Substitutions in a nanobody against a Sphingomonas response regulator

Target, a response regulator from Sphingomonas: MAIDPAPLSNCGTGPARLLLVEPNRSALHVLAKRLGEAGYRIIACDDAANAMAEMLRLPIDAVVAELRMASMSGVELTRRIRDDTLLSDTPVVLITGKSDSAGAVDGFAAGADDVVAKPFHCDVLAARIARRINRARSVKQLRADNAMLDARIVTRAIQLGEIREALVQSEAERERLIRLVARA

Starting nanobody: QVQLQESGGGLVQAGGSLRLSCAASGRTISDYTMGWFRQAPGKEREFVATISWSGGSTYYTDSVKGRFTISRDNAKNTVYLQMNSLKPDDTAVYYCAASFFMSNIMRDPEFANYWGQGTQVTVSS

Residues are numbered sequentially along each chain, not by an antibody scheme. All structures and binding effects described here are computed, and none is measured.

The site spans the target's helical residues R25, L28, H29, A32, N50 and E54, its strand residues R17 and R41 to C45, and loop residues D46 and L58. The starting nanobody meets it with D31 in CDR1, W53 in CDR2, and F100, F101, M102, I105 and F111 in CDR3. Each mutant is compared with the working design, the best sequence up to that point.

F111M replaces a CDR3 ring that rests against target R25 and H29. Carrying it, the binder is predicted to attach far less firmly. No reliable pose emerges, which suggests that a flexible chain cannot stand in for the flat ring against these helix residues.

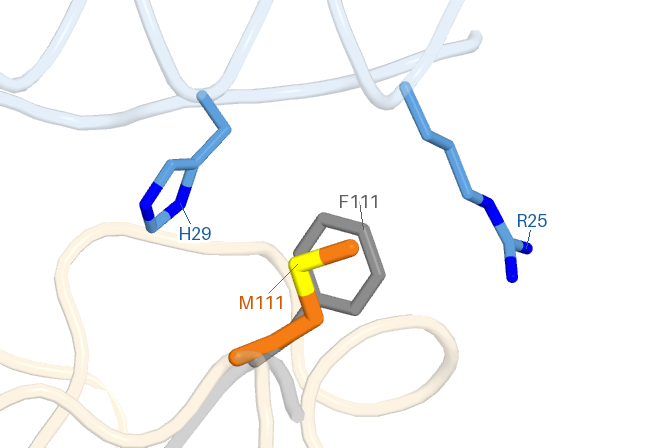
F111M beside target R25 and H29, with the old side chain gray, the new one orange and target residues blue. Throughout, dashed lines are the polar contacts of just the one model drawn; the text goes by what most predictions agree on, which may be fewer bonds.

S52R enlarges a CDR2 serine that only grazes target E54. The predicted direction of binding is sharply downward. The complex cannot be modelled with confidence. Although arginine could in principle pair with the glutamate, there may be no room for it.

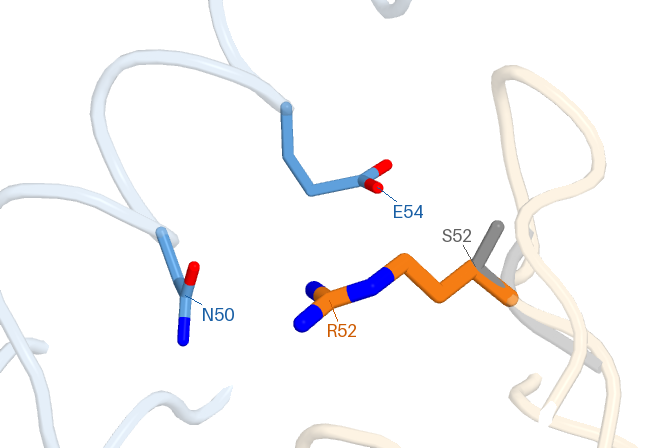
S52R laid onto the earlier pose, with target N50 and E54.

F101M changes a CDR3 residue lying against target L28, H29, A32 and A44. When it is introduced, predicted binding improves. M101 keeps only L28 and H29, but binder F100 now reaches target A32 and K33, and binder R27 hydrogen-bonds to the backbone of target Y40. The slimmer side chain probably lets its neighbor settle against the helix. This mutant becomes the working design.

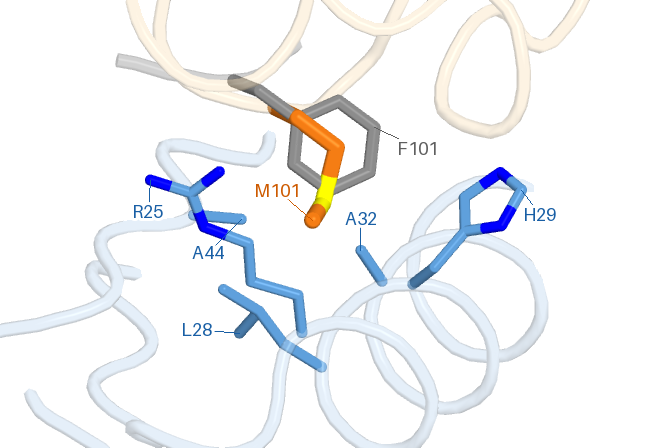
F101M with target R25, L28, H29, A32 and A44.

M102P alters a CDR3 residue that forms a backbone-to-backbone hydrogen bond with target A44 and contacts C45 and N50. The mutant is expected to lose much of its affinity. It has no dependable pose. Proline lacks an amide hydrogen and restricts the backbone, so it likely disrupts the pairing with the target strand.

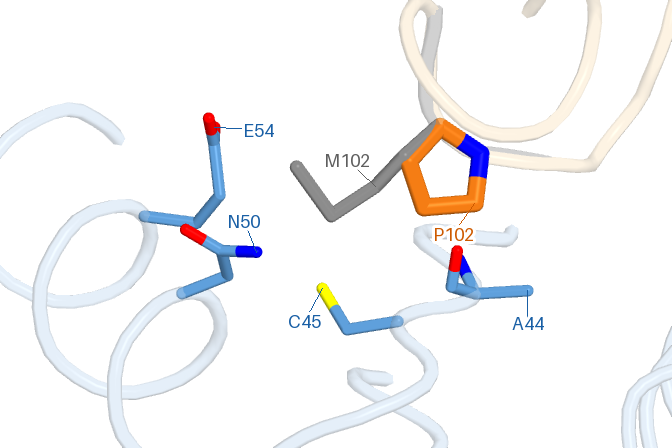
M102P laid onto the earlier pose, with target A44, C45, N50 and E54.

F111K puts lysine in place of the ring against target R25 and H29. With it, the binder is predicted to hold much more weakly. The binder's placement becomes uncertain. As with methionine, the flat surface is gone, and a positive charge near target R25 may add repulsion.

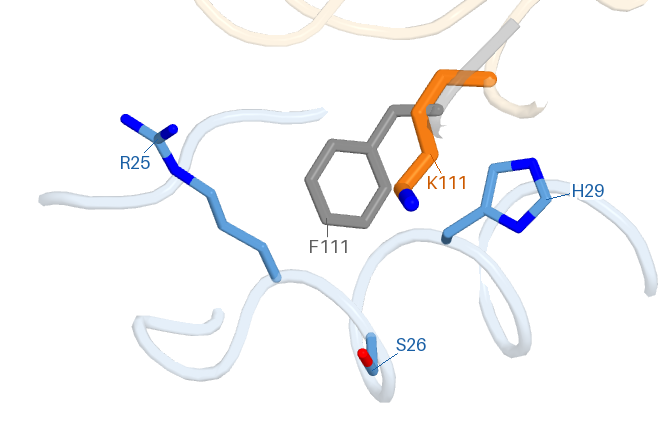
F111K with target R25, S26 and H29.

D31P removes a CDR1 aspartate that lies against target R41 in the working design. Computed binding moves steeply downward. No trustworthy complex results. The loss of a negative charge beside the arginine, a distorted loop, or both could be responsible.

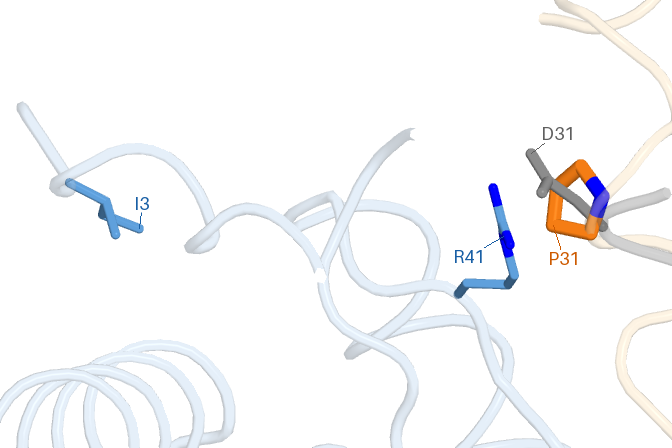
D31P with target I3 and R41.

G26Y adds a ring at a CDR1 position with no stable target contact. Predicted binding declines. Y26 finds no lasting partner, binder R27 loses its bond to target Y40, and binder F100 loses contact with target K33 and G36. The glycine may permit a loop shape that tyrosine disfavors.

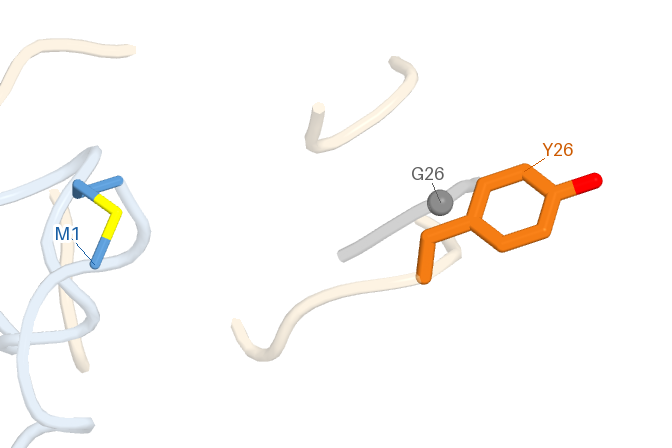
G26Y with target M1.

N104K changes a CDR3 asparagine that brushes target R25 and N50. This mutant is expected to lose affinity. The lysine makes no persistent contact, and its charge may be unwelcome near target R25, although the contacts alone do not settle the cause.

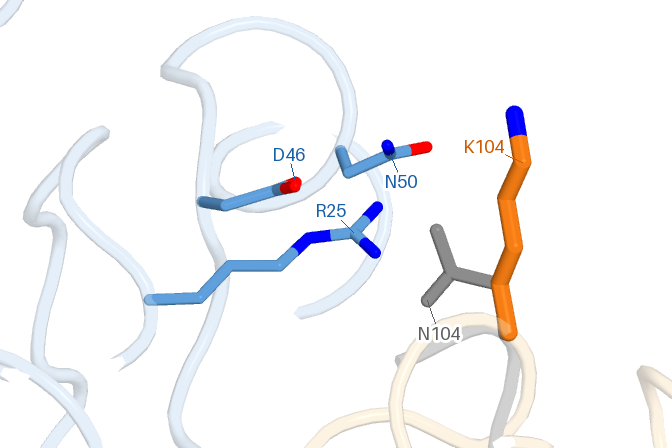
N104K with target R25, D46 and N50.

W53V shrinks a CDR2 residue that, in the working design, touches target I43 and hydrogen-bonds to the backbone of I42. Carrying it, the binder is predicted to attach more firmly. V53 sits against target I43 and L58, while binder S54 gains backbone and side-chain hydrogen bonds to target E54 and contact with R57. The smaller residue probably lets CDR2 draw closer, outweighing the loss of the tryptophan's bond, the bond from binder R27 to target Y40, and the contact of binder M102 with target N50. The working design is now F101M/W53V.

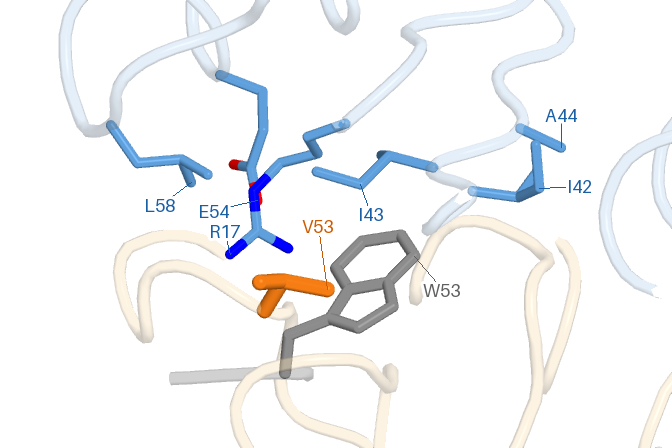
W53V with target R17, I42, I43, A44, E54 and L58.

S57D places an acid on a CDR2 position in faint contact with target R57. The predicted effect on binding is strongly negative. The model yields no reliable arrangement. Repulsion from nearby target E54 may outweigh any attraction to the arginine.

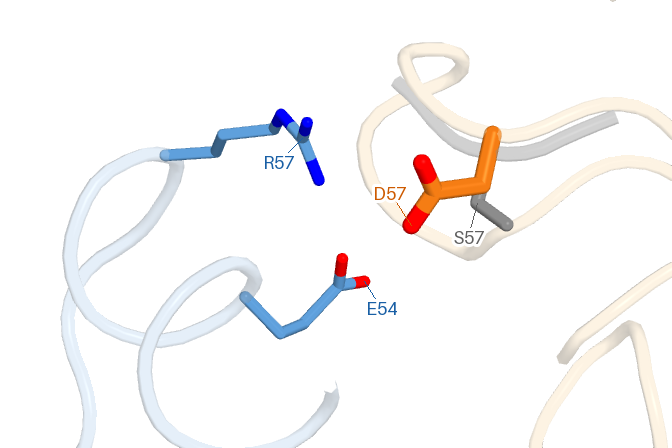
S57D laid onto the earlier pose, with target E54 and R57.

F111H offers a smaller, polar ring where phenylalanine meets target R25 and H29. On its introduction, predicted binding declines, though less than with methionine or lysine. H111 only skims R25 and no longer engages H29. Together, the substitutions here suggest that ring shape helps and that a larger, nonpolar ring serves better.

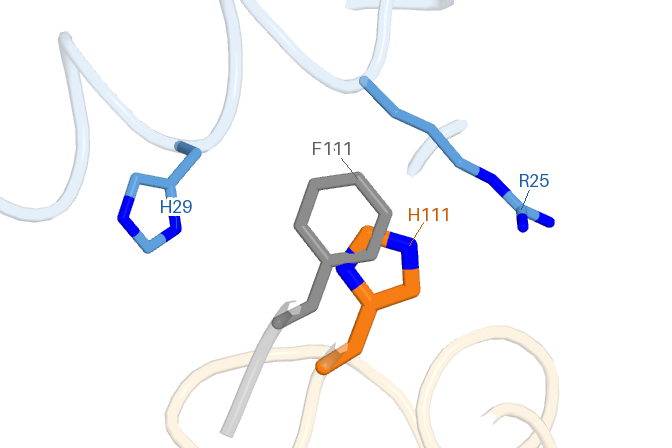
F111H with target R25 and H29.

R27S shortens a CDR1 arginine that now has no consistent target contact. The mutant is expected to keep about the affinity of the working design. Serine also makes no stable contact, so this side chain appears to contribute little. R27 is retained.

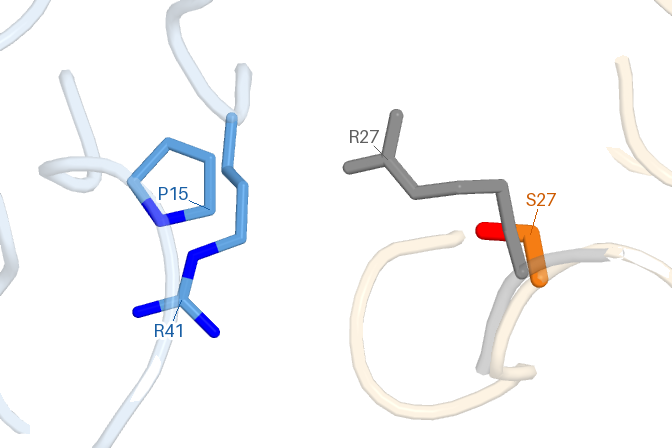
R27S with target P15 and R41.

V53Y puts an aromatic residue where valine touches target I43 and L58. With it, the binder is predicted to attach far less firmly. Y53 keeps both contacts and hydrogen-bonds to target E54, and binder R27 bonds to the backbone of target G36. However, binder S54 loses its hold on target E54 and R57. Like tryptophan, tyrosine seems too bulky to let S54 approach, and its own bond does not compensate.

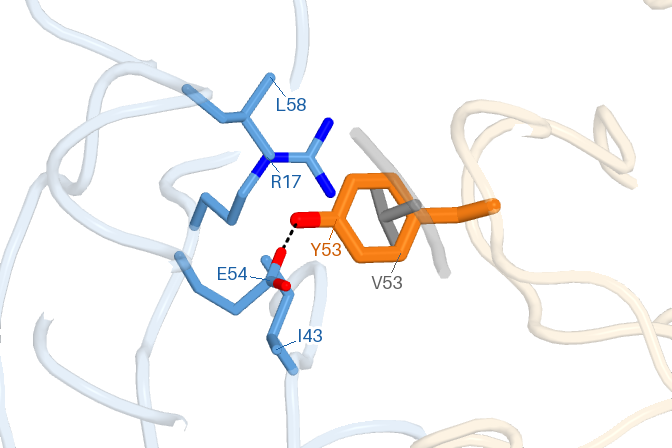
V53Y with target R17, I43, E54 and L58.

S30F changes a CDR1 residue whose backbone hydrogen-bonds to target R17. Computed binding shows no clear shift in either direction. F30 preserves the bond, which needs no particular side chain, and adds contact with target R17 and L58. The contacts do not explain why this brings no gain, and S30 stays.

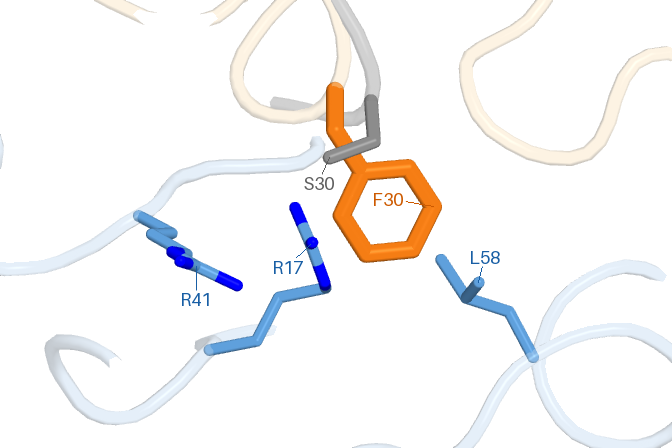
S30F with target R17, R41 and L58.

S57L makes the CDR2 serine at the edge of target R57 larger and nonpolar. Predicted binding holds steady. L57 lies against target N50, as binder M102 now does again. The position evidently accepts some bulk, so charge is the likelier problem with aspartate. The substitution is not carried forward.

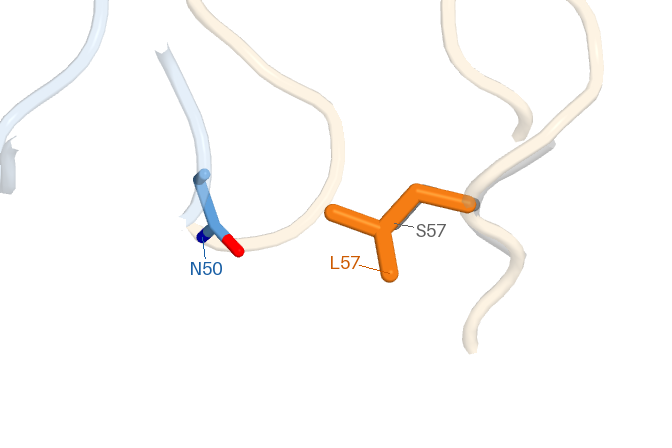
S57L with target N50.

M101I introduces a branched side chain where methionine contacts target L28 and H29. The mutant is expected to lose affinity heavily. No convincing pose is found. Methionine and phenylalanine are both unbranched at the beta carbon, so isoleucine may crowd the backbone or fail to reach the helix.

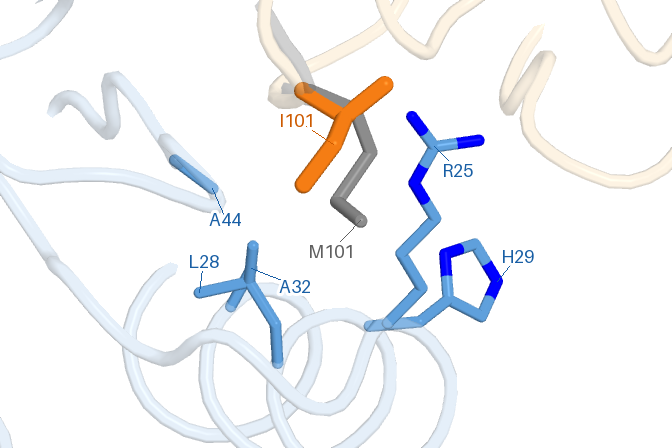
M101I laid onto the earlier pose, with target R25, L28, H29, A32 and A44.

M102W enlarges the residue that pairs with the backbone of target A44 and now touches C45 and E54. Carrying it, the binder is predicted to hold far more weakly. It adopts a different pose, with W102 against target G14, P15, A16 and Y40. The indole is probably too large for the original site and so, like proline, prevents the strand pairing.

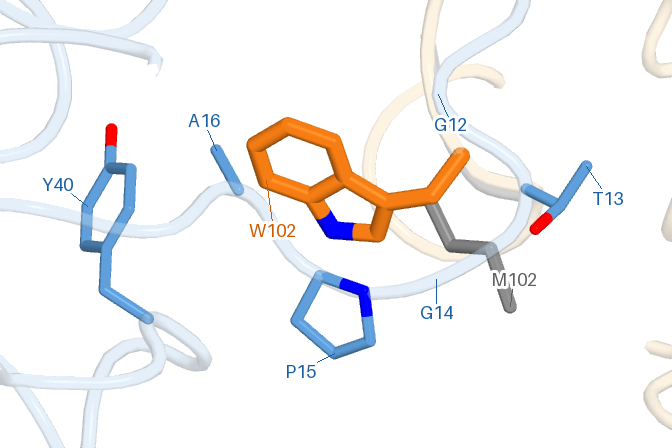
M102W with target G12 to A16 and Y40, the old binder laid onto the new pose.

F100M replaces a CDR3 ring that contacts target A32 and I42 while its backbone pairs with A44. Predicted binding is essentially level. M100 reproduces all of these interactions, suggesting that this position needs nonpolar bulk rather than aromaticity. F100 is kept.

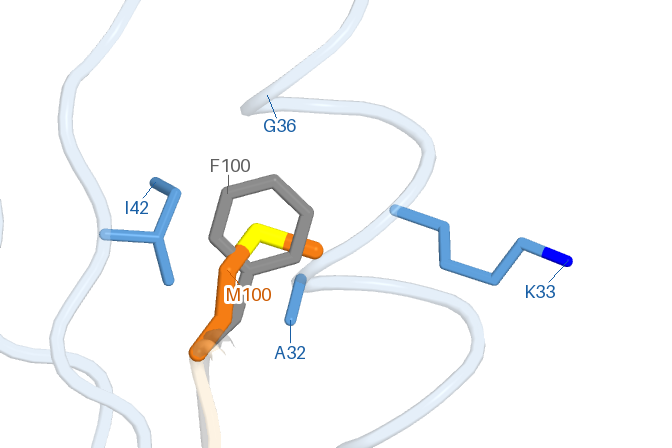
F100M with target A32, K33, G36 and I42.

The best design overall is F101M/W53V, which has a confidently modelled interface and is predicted to bind far better than the starting nanobody.

Final sequence: QVQLQESGGGLVQAGGSLRLSCAASGRTISDYTMGWFRQAPGKEREFVATISVSGGSTYYTDSVKGRFTISRDNAKNTVYLQMNSLKPDDTAVYYCAASFMMSNIMRDPEFANYWGQGTQVTVSS

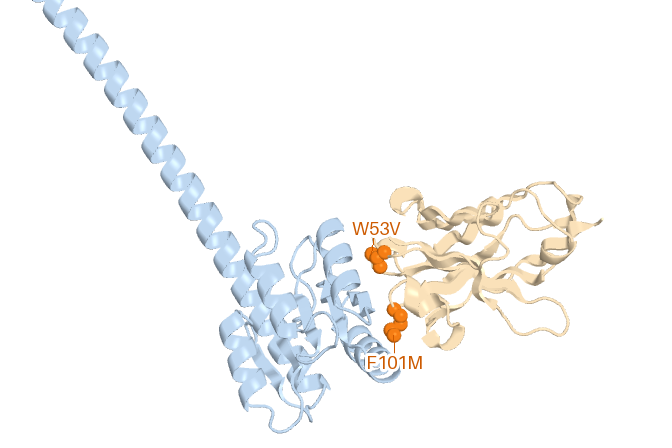
The final complex, with the target pale blue, the binder pale orange and the substituted side chains as orange spheres.

The predictions favor a binder whose CDR3 pairs with the target strand at A44 through the backbones of positions 100 and 102. Position 100 accepts phenylalanine or methionine against target A32 and I42, while methionine is the best residue tried at 102. Along the target helix, methionine at 101 suits L28 and H29, and phenylalanine at 111 suits R25 and H29. Binder N104 hydrogen-bonds to target D46, and binder I105, which is not varied here, covers target R25, C45 and D46.

In CDR2, the predictions favor a small nonpolar residue at 53, touching target I43 and L58 and leaving binder S54 free to bond with target E54. In CDR1, they favor keeping G26, along with D31 for its salt bridge to target R41. They argue against proline at 31 or 102, large side chains at 52 or 53, tryptophan at 102, isoleucine at 101, lysine at 104 or 111, and aspartate at 57. Extra contacts at binder positions 30 and 57 bring no predicted gain. Both improvements come from slimmer side chains that appear to let a neighboring residue fit the target more closely.